# Designing a minibinder for a CheX-like protein

The target is a chemotaxis phosphatase CheX-like domain-containing protein from Acidobacteriaceae.

Target sequence: MSVEQISATLQTAMTEVLESMCFILPGEPVDMAAFAGEPWMEHTLTFHGPEEGRFGIRAPRPVAVRIASDFLGEDPVDLSEQQVGEVMNELANMVCGNVLGHCYHDHAFALTSPTMMNPVTQEQGAQFDWEEGVLVAWVKTY

Starting minibinder: MSEREEFERDLREVRRRLEELREKAKDPEQERAVDFAERYAELEEKEGKNPKLGRDLVWDYLERVERLFR

Modelled complex:
Amino acid sequence: MSVEQISATLQTAMTEVLESMCFILPGEPVDMAAFAGEPWMEHTLTFHGPEEGRFGIRAPRPVAVRIASDFLGEDPVDLSEQQVGEVMNELANMVCGNVLGHCYHDHAFALTSPTMMNPVTQEQGAQFDWEEGVLVAWVKTY
Amino acid sequence: MSEREEFERDLREVRRRLEELREKAKDPEQERAVDFAERYAELEEKEGKNPKLGRDLVWDYLERVERLFR
Repeated sequence: MSVEQISATLQTAMTEVLESMCFILPGEPVDMAAFAGEPWMEHTLTFHGPEEGRFGIRAPRPVAVRIASDFLGEDPVDLSEQQVGEVMNELANMVCGNVLGHCYHDHAFALTSPTMMNPVTQEQGAQFDWEEGVLVAWVKTY
Repeated sequence: MSEREEFERDLREVRRRLEELREKAKDPEQERAVDFAERYAELEEKEGKNPKLGRDLVWDYLERVERLFR
């Protein structure tokens, strides 16, 4: 699978999951100055089957809070850090499952429970942009 | 029965169980959990290209919702 094909698959998976689960559509890239000084949250899991590897997503913390707010139907001020982390874990699971579904049509996989990564990795992947945020997803096979 | 037919049958059963849970929901958290699982099942129905993985994930999410109703 080429670098371009991997990136396109990641983009498709993020689009499908974000649109369906969070009602987020691609749009104009957000001004990253809005997130200056904000930490990023990164959540990773491993997958096991006919191919083995690691998958991750990351976003600026304010974006993760906004995603969690949309996901849970709660005001951002009412969300705990644990709730935000749990939503990001679910997002990682869904995007990873969708990526593997696109790449390996008839194969079973076992996914580990996603966890927050500290420090963030800076793995290169695909970027999904919209007016209010950015999400990066990456995959690395062993 | 084909793997696709089994997948579609599983999706129908999952949706049926989610409808029952929706009728039992007592608070917004339970309602949102049902809505989440329904949206995920719909995503897999529309976009799922791996029936084996999709079935596993759909059943996993249903089971998590059911635990919220214990």

All structures here are computed, and whether a mutation strengthens, weakens or maintains binding is predicted rather than measured.

## Y61L

Q: What happens when binder helix 3 carries Y61L?

A: The mutation is predicted to be tolerated, and the starting design remains the current lead. Y61 hydrogen-bonds to target E90 and N93 and rests against M94, while leucine only grazes E90. Binder L43 and K49 also lose contacts, and K52 gains one with target A108. The tyrosine's hydrogen bonds seem dispensable.

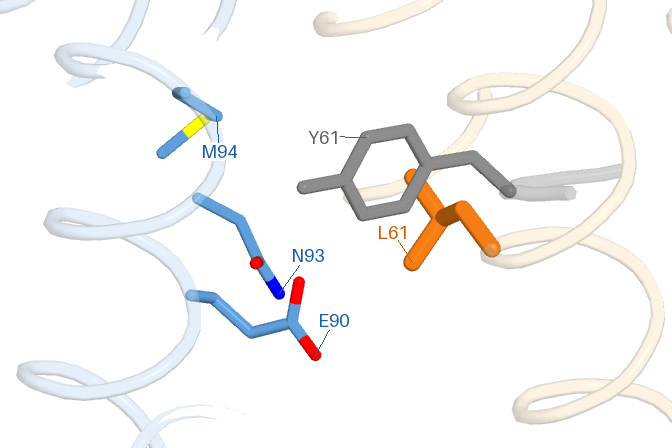
Y61L beside target E90, N93 and M94, with the old side chain gray, the new one orange and target residues blue. Dashes in these pictures mark polar contacts in a single prediction; a bond that most other predictions lack is treated as absent in the text.

## R39W

Q: How does R39W, in helix 2, fare?

A: It scores below the current lead. R39 lies against target M21 and F23, but the tryptophan variant cannot be placed reliably. Those greasy neighbors may suit arginine's slender, flexible chain better than a broad, rigid ring.

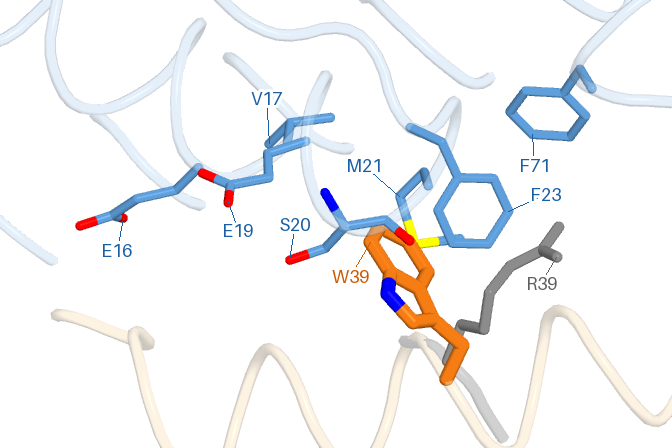
R39W, overlaid on the earlier pose, near target S20, M21 and F23.

## L57I

Q: What does L57I do in helix 3?

A: It scores level with the current lead and is not kept. L57 only brushes target N93 and G97, so there may be little to lose by moving its branch point, although the variant's placement is uncertain.

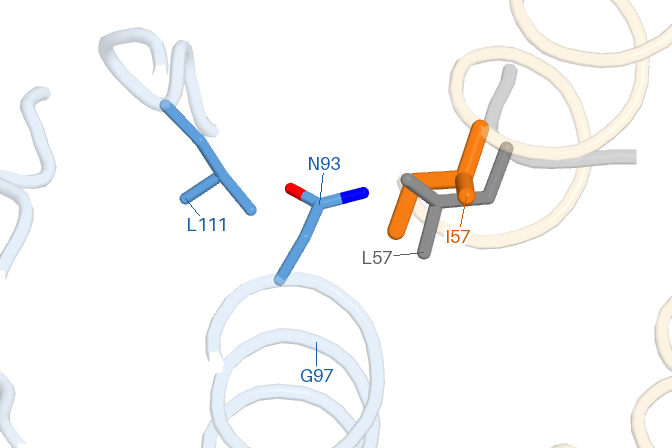
L57I with target N93, G97 and L111.

## F36L/R39K

Q: What comes of pairing F36L and R39K in helix 2?

A: The pair is predicted to destabilize the complex. F36 sits against target M21, F71 and M94, with R39 alongside on M21 and F23. Shorter side chains might cover this hydrophobic patch less well, but the variant has no dependable pose, and either mutation could be responsible.

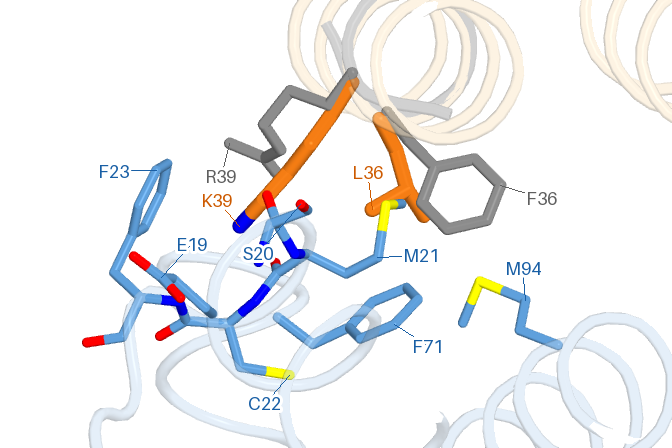
F36L/R39K, overlaid on the earlier pose, near target M21, F23, F71 and M94.

## E47K/K52I

Q: How does the design respond to E47K in helix 2 and K52I in helix 3?

A: The pair is predicted to stabilize the complex greatly, and this variant becomes the current lead. E47 holds a negative charge close to target E16, and lysine keeps the contact without that repulsion. K52 hydrogen-bonds to the backbone of target D106 and leans on D106 and H107. Isoleucine gives up the bond but extends the packing to A108, while binder K49 lets go of target H105. Both charge relief and better loop packing are plausible reasons, and their shares are unknown.

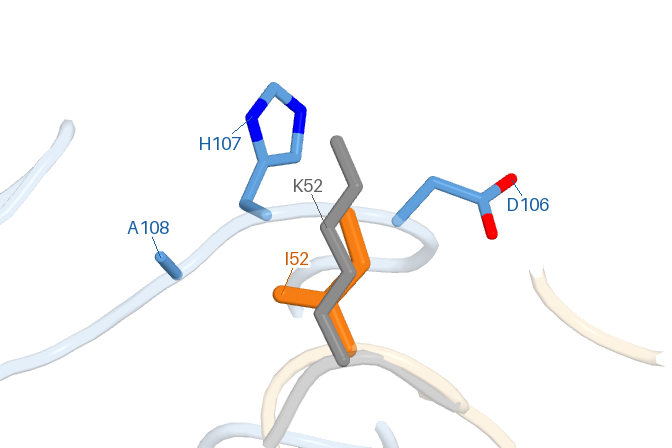
K52I against target D106, H107 and A108.

## K49P/N50S

Q: What is the effect of K49P/N50S, in the loop between helices 2 and 3?

A: This variant scores far below the current lead. K49 touches target H102, while N50 nestles against G101 and H105 and hydrogen-bonds to the backbone of Y104, D106 and H107. No reliable pose emerges for the variant. Serine may be too short for that network, and proline may distort the binder's loop.

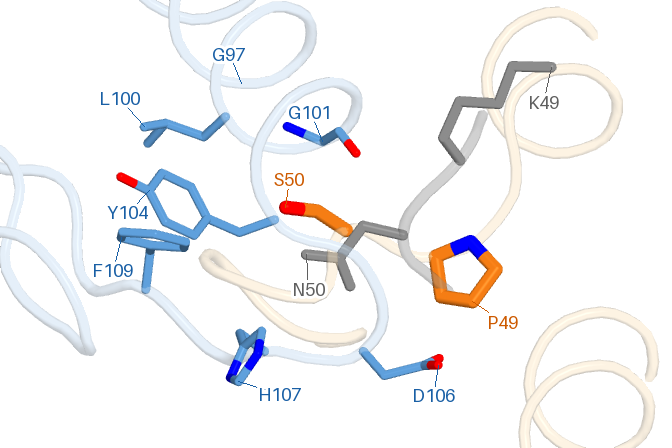
K49P/N50S, overlaid on the earlier pose, near target G101, Y104, D106 and H107.

## Y40N/Y61F

Q: What about Y40N in helix 2 together with Y61F in helix 3?

A: The combination is predicted to be very damaging, and its placement is unclear. Y40 covers target M21 and M94, hydrophobic partners poorly suited to a small, polar asparagine. Y61F removes the hydroxyl that bonds to target E90 and N93. Since Y61L is tolerated in the starting design, Y40N is the likelier cause, though it is not tested alone.

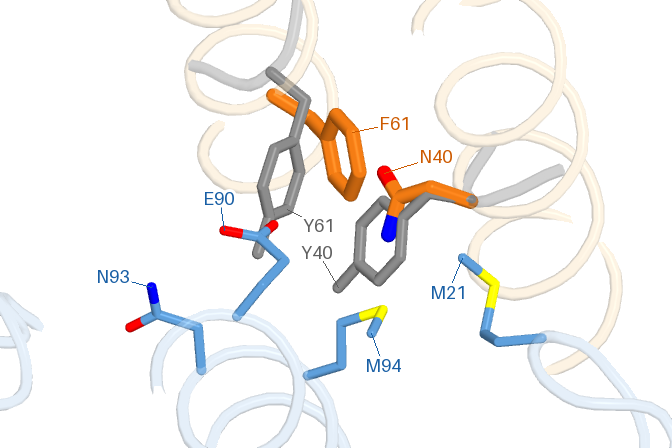
Y40N/Y61F with target M21, E90, N93 and M94.

## R39K/N50S

Q: How do R39K in helix 2 and N50S in the loop fare together?

A: They score far below the current lead, with no trustworthy pose. In that lead, R39 hydrogen-bonds to the backbone of target M21 besides packing there, and N50 bonds to the backbone of the target's loop. Both replacements are shorter and may miss those partners. Each has appeared in another lower-scoring pair, so the blame cannot be divided.

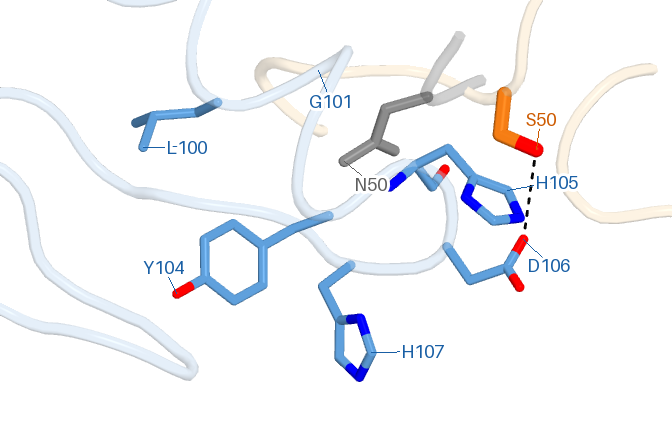
N50S beside target G101 and Y104 through H107.

## Y40R/N50M

Q: What follows from Y40R in helix 2 and N50M in the loop?

A: The pair is predicted to destabilize the complex, and the binder docks differently. Position 40 leaves target M21 and M94, its arginine instead forming a salt bridge with D70 and hydrogen bonds to the backbone of C22 and F23. M50, which lacks asparagine's amide, lands on target P76. These new contacts apparently do not make up for the old arrangement.

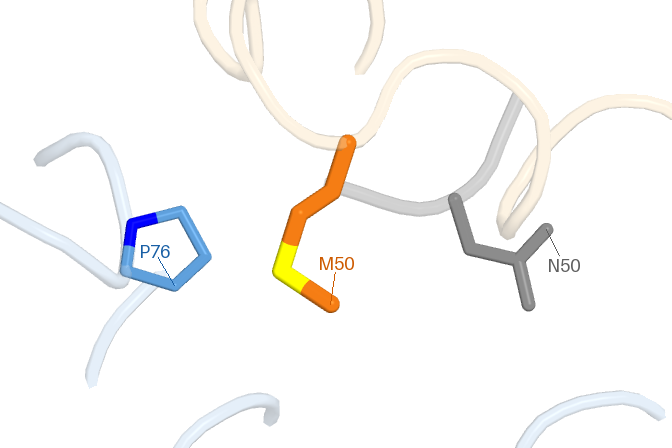
N50M near target P76, with the old binder superimposed on the new pose.

## L43A

Q: What does L43A do in helix 2?

A: This single mutation is predicted to be highly damaging. L43 spans E16, V17 and S20 on a target helix. The variant's pose is unresolved, but alanine's lone methyl group probably leaves that surface uncovered.

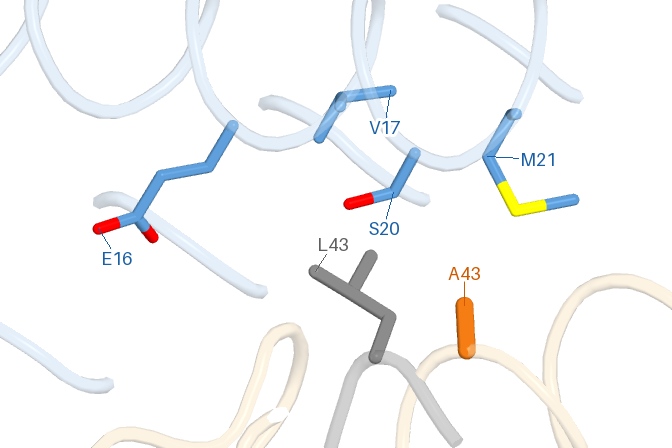
L43A facing target E16, V17 and S20.

## L43Y/L53F

Q: How does the design take L43Y in helix 2 with L53F in helix 3?

A: The variant falls far below the current lead. L43 fits against target E16, V17 and S20, and L53 against G97, L100 and F109. Aromatic rings could crowd either site, though without a reliable pose this remains a guess.

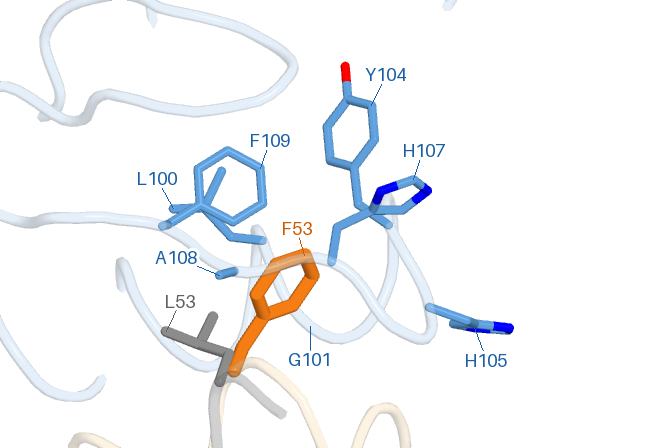
L53F, overlaid on the earlier pose, near target L100, G101 and F109.

## I52M

Q: What happens with I52M, in helix 3?

A: It is predicted to destabilize the complex severely, and the modelled placement becomes uncertain. I52 lies along target D106, H107 and A108. Methionine is also hydrophobic, so the loss suggests that isoleucine's compact, branched shape matters.

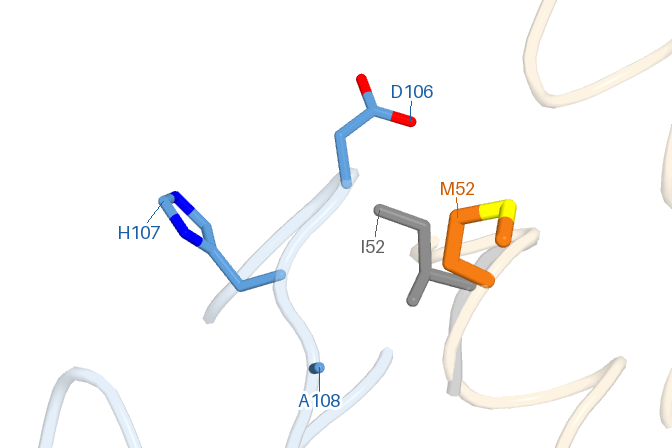
I52M, overlaid on the earlier pose, near target D106, H107 and A108.

## E6R/L43M

Q: What is the result of E6R in helix 1 plus L43M in helix 2?

A: The pair is predicted to be advantageous and is carried into the current lead. Position 6 has no consistent target contact before or after. M43 keeps leucine's contacts with target V17 and S20 but no longer touches E16. Methionine's flexibility might improve the fit, or R6 might act through overall charge; the contacts alone do not explain the gain.

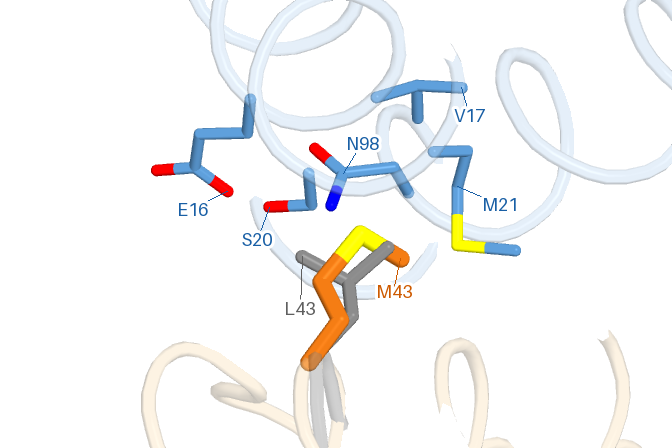
L43M beside target E16, V17 and S20.

## R32S/L53A

Q: How does R32S in helix 2 fare alongside L53A in helix 3?

A: This variant scores far below the current lead and cannot be positioned with confidence. R32 forms a salt bridge with target E74 and a hydrogen bond to the L72 backbone, while L53 lies on G97, L100 and F109. Trimming both probably removes polar and hydrophobic support at once.

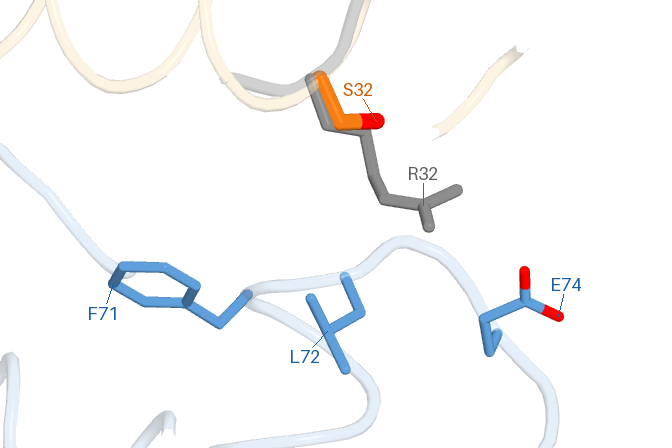
R32S, overlaid on the earlier pose, near target F71, L72 and E74.

## I52L/R64L

Q: What do I52L and R64L do together in helix 3?

A: They are predicted to be very damaging, and the resulting pose is doubtful. Leucine changes the branching that I52 presents to target D106, H107 and A108, and at position 64 it cannot keep arginine's salt bridge to target E90. I52M hints that shape matters at 52, but either change could explain the drop.

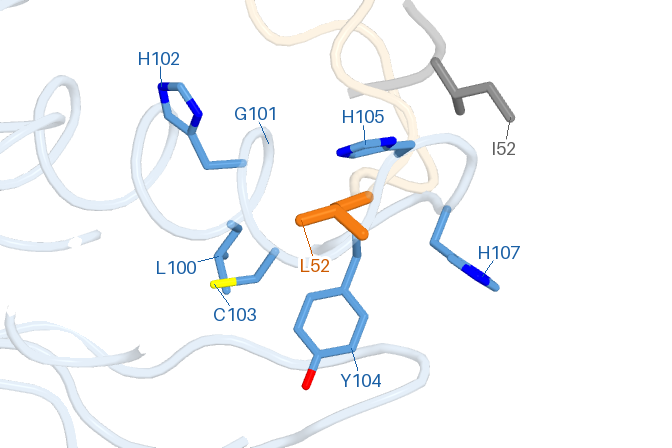
I52L, overlaid on the earlier pose, near target Y104, H105 and H107.

## M43L/K47N

Q: Where does M43L/K47N, in helix 2, leave the design?

A: It scores below the current lead. L43 regains its contact with target E16 while keeping V17 and S20, and N47 touches E16 as lysine does. The loss could reflect the missing positive charge near that glutamate, a preference for methionine at 43, or both.

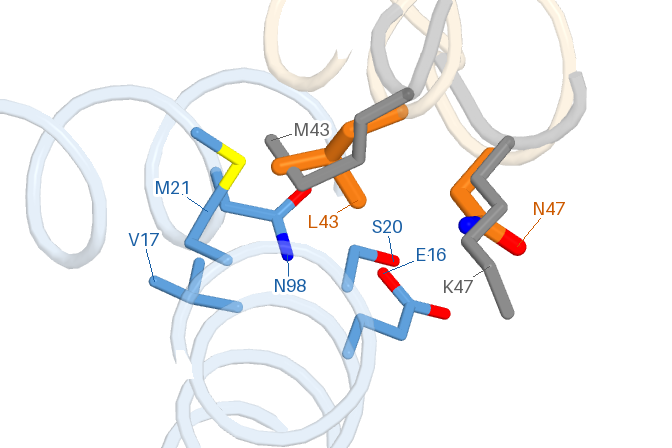
M43L/K47N with target E16, V17 and S20.

## F36M

Q: What is the effect of F36M, in helix 2?

A: It is predicted to stabilize the complex substantially, making this variant the current lead. M36 touches target M21 and F71, just as F36 does, but its surroundings adjust. Binder R32 moves its hydrogen bonding from the backbone of target L72 to that of D70 and F71, L57 settles onto target G97, and Y61 loses its hydrogen bonds to target E90 and N93. A flexible, unbranched chain may let the binder seat better, an advantage that the branched leucine of F36L/R39K need not share.

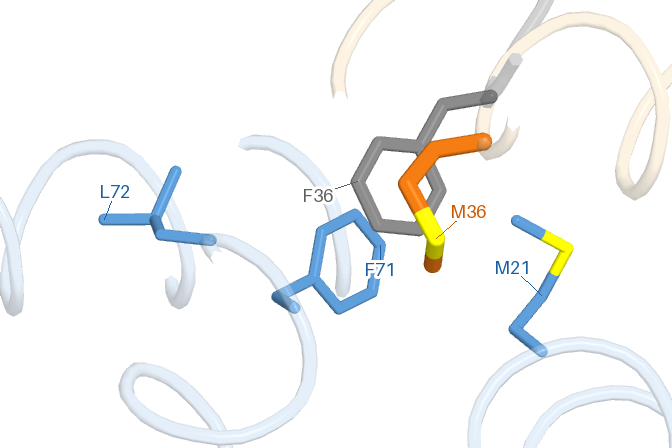
F36M near target M21, F71 and L72.

## Y40R/M43E

Q: How do Y40R and M43E fare together in helix 2?

A: The variant scores far below the current lead, with no well-defined pose. Y40 covers target M21 and M94, and M43 covers V17 and S20. Charges are probably costly on this largely nonpolar surface, and E43 might also be repelled by target E16.

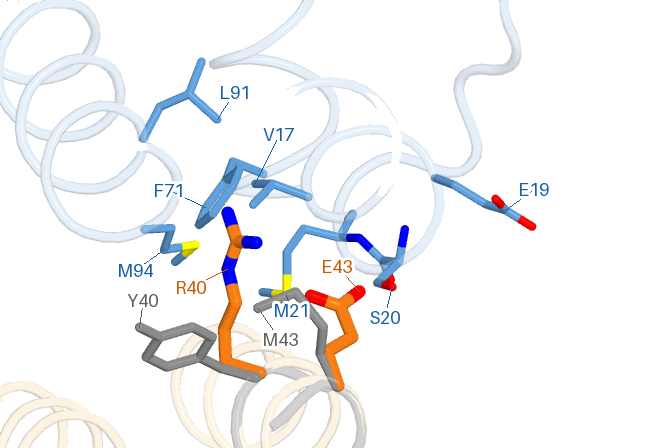
Y40R/M43E, overlaid on the earlier pose, near target V17, S20, M21 and M94.

## Y40I/K49R

Q: What comes of Y40I in helix 2 with K49R in the loop?

A: The pair is predicted to destabilize the complex sharply. I40 still touches target M21 and M94, and R49 adds a salt bridge to E16, a hydrogen bond to H102 and packing on G101. However, binder N50 loses its packing on target G101 and Y104, and R32 trades its bond to target F71 for one to L72. The contacts do not clearly explain so large a drop, though isoleucine may cover less surface or arginine may disturb N50.

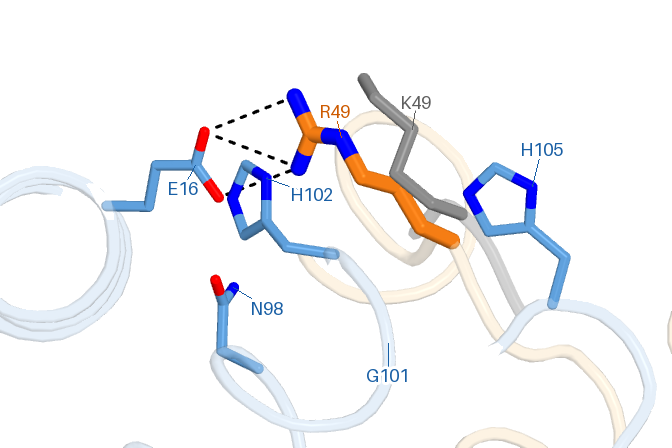
K49R with target E16, G101 and H102.

## The final design

The best design carries E6R/F36M/L43M/E47K/K52I. It scores far above the starting design, and its interface is predicted with confidence.

Final sequence: MSERERFERDLREVRRRLEELREKAKDPEQERAVDMAERYAEMEEKKGKNPILGRDLVWDYLERVERLFR

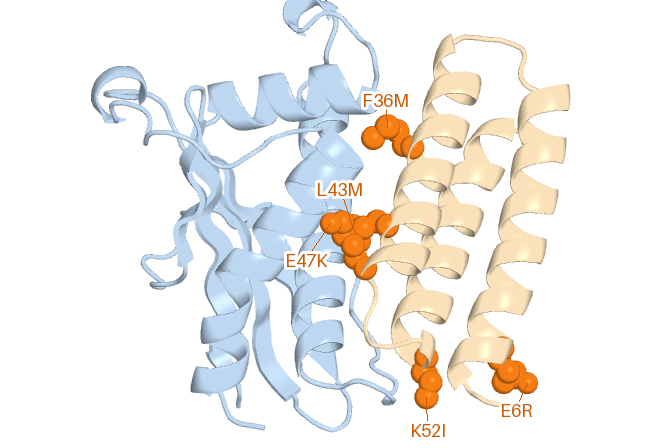
The final complex, with the target pale blue, the binder pale orange and the side chains that differ from the start as orange spheres.

## What this target wants from a binder

The predictions favor hydrophobic coverage from helix 2: methionine at 36 against target M21 and F71, tyrosine at 40 over M21 and M94, and methionine at 43 on V17 and S20. Arginines at 32 and 39 add hydrogen bonds to the target backbone. Near target E16, the favored designs have lysine at 47.

Around the target loop from Y104 to F109, they favor asparagine at 50 for backbone hydrogen bonds, isoleucine at 52 and leucine at 53. R64 supplies a salt bridge to target E90, while positions 57 and 61 look more forgiving.

The clearest things to avoid are tryptophan at 39, alanine at 43 and methionine at 52, each predicted to be damaging alone. Replacing Y40 or N50, or putting a negative charge near target E16, also looks unfavorable, though that evidence comes only from paired mutations.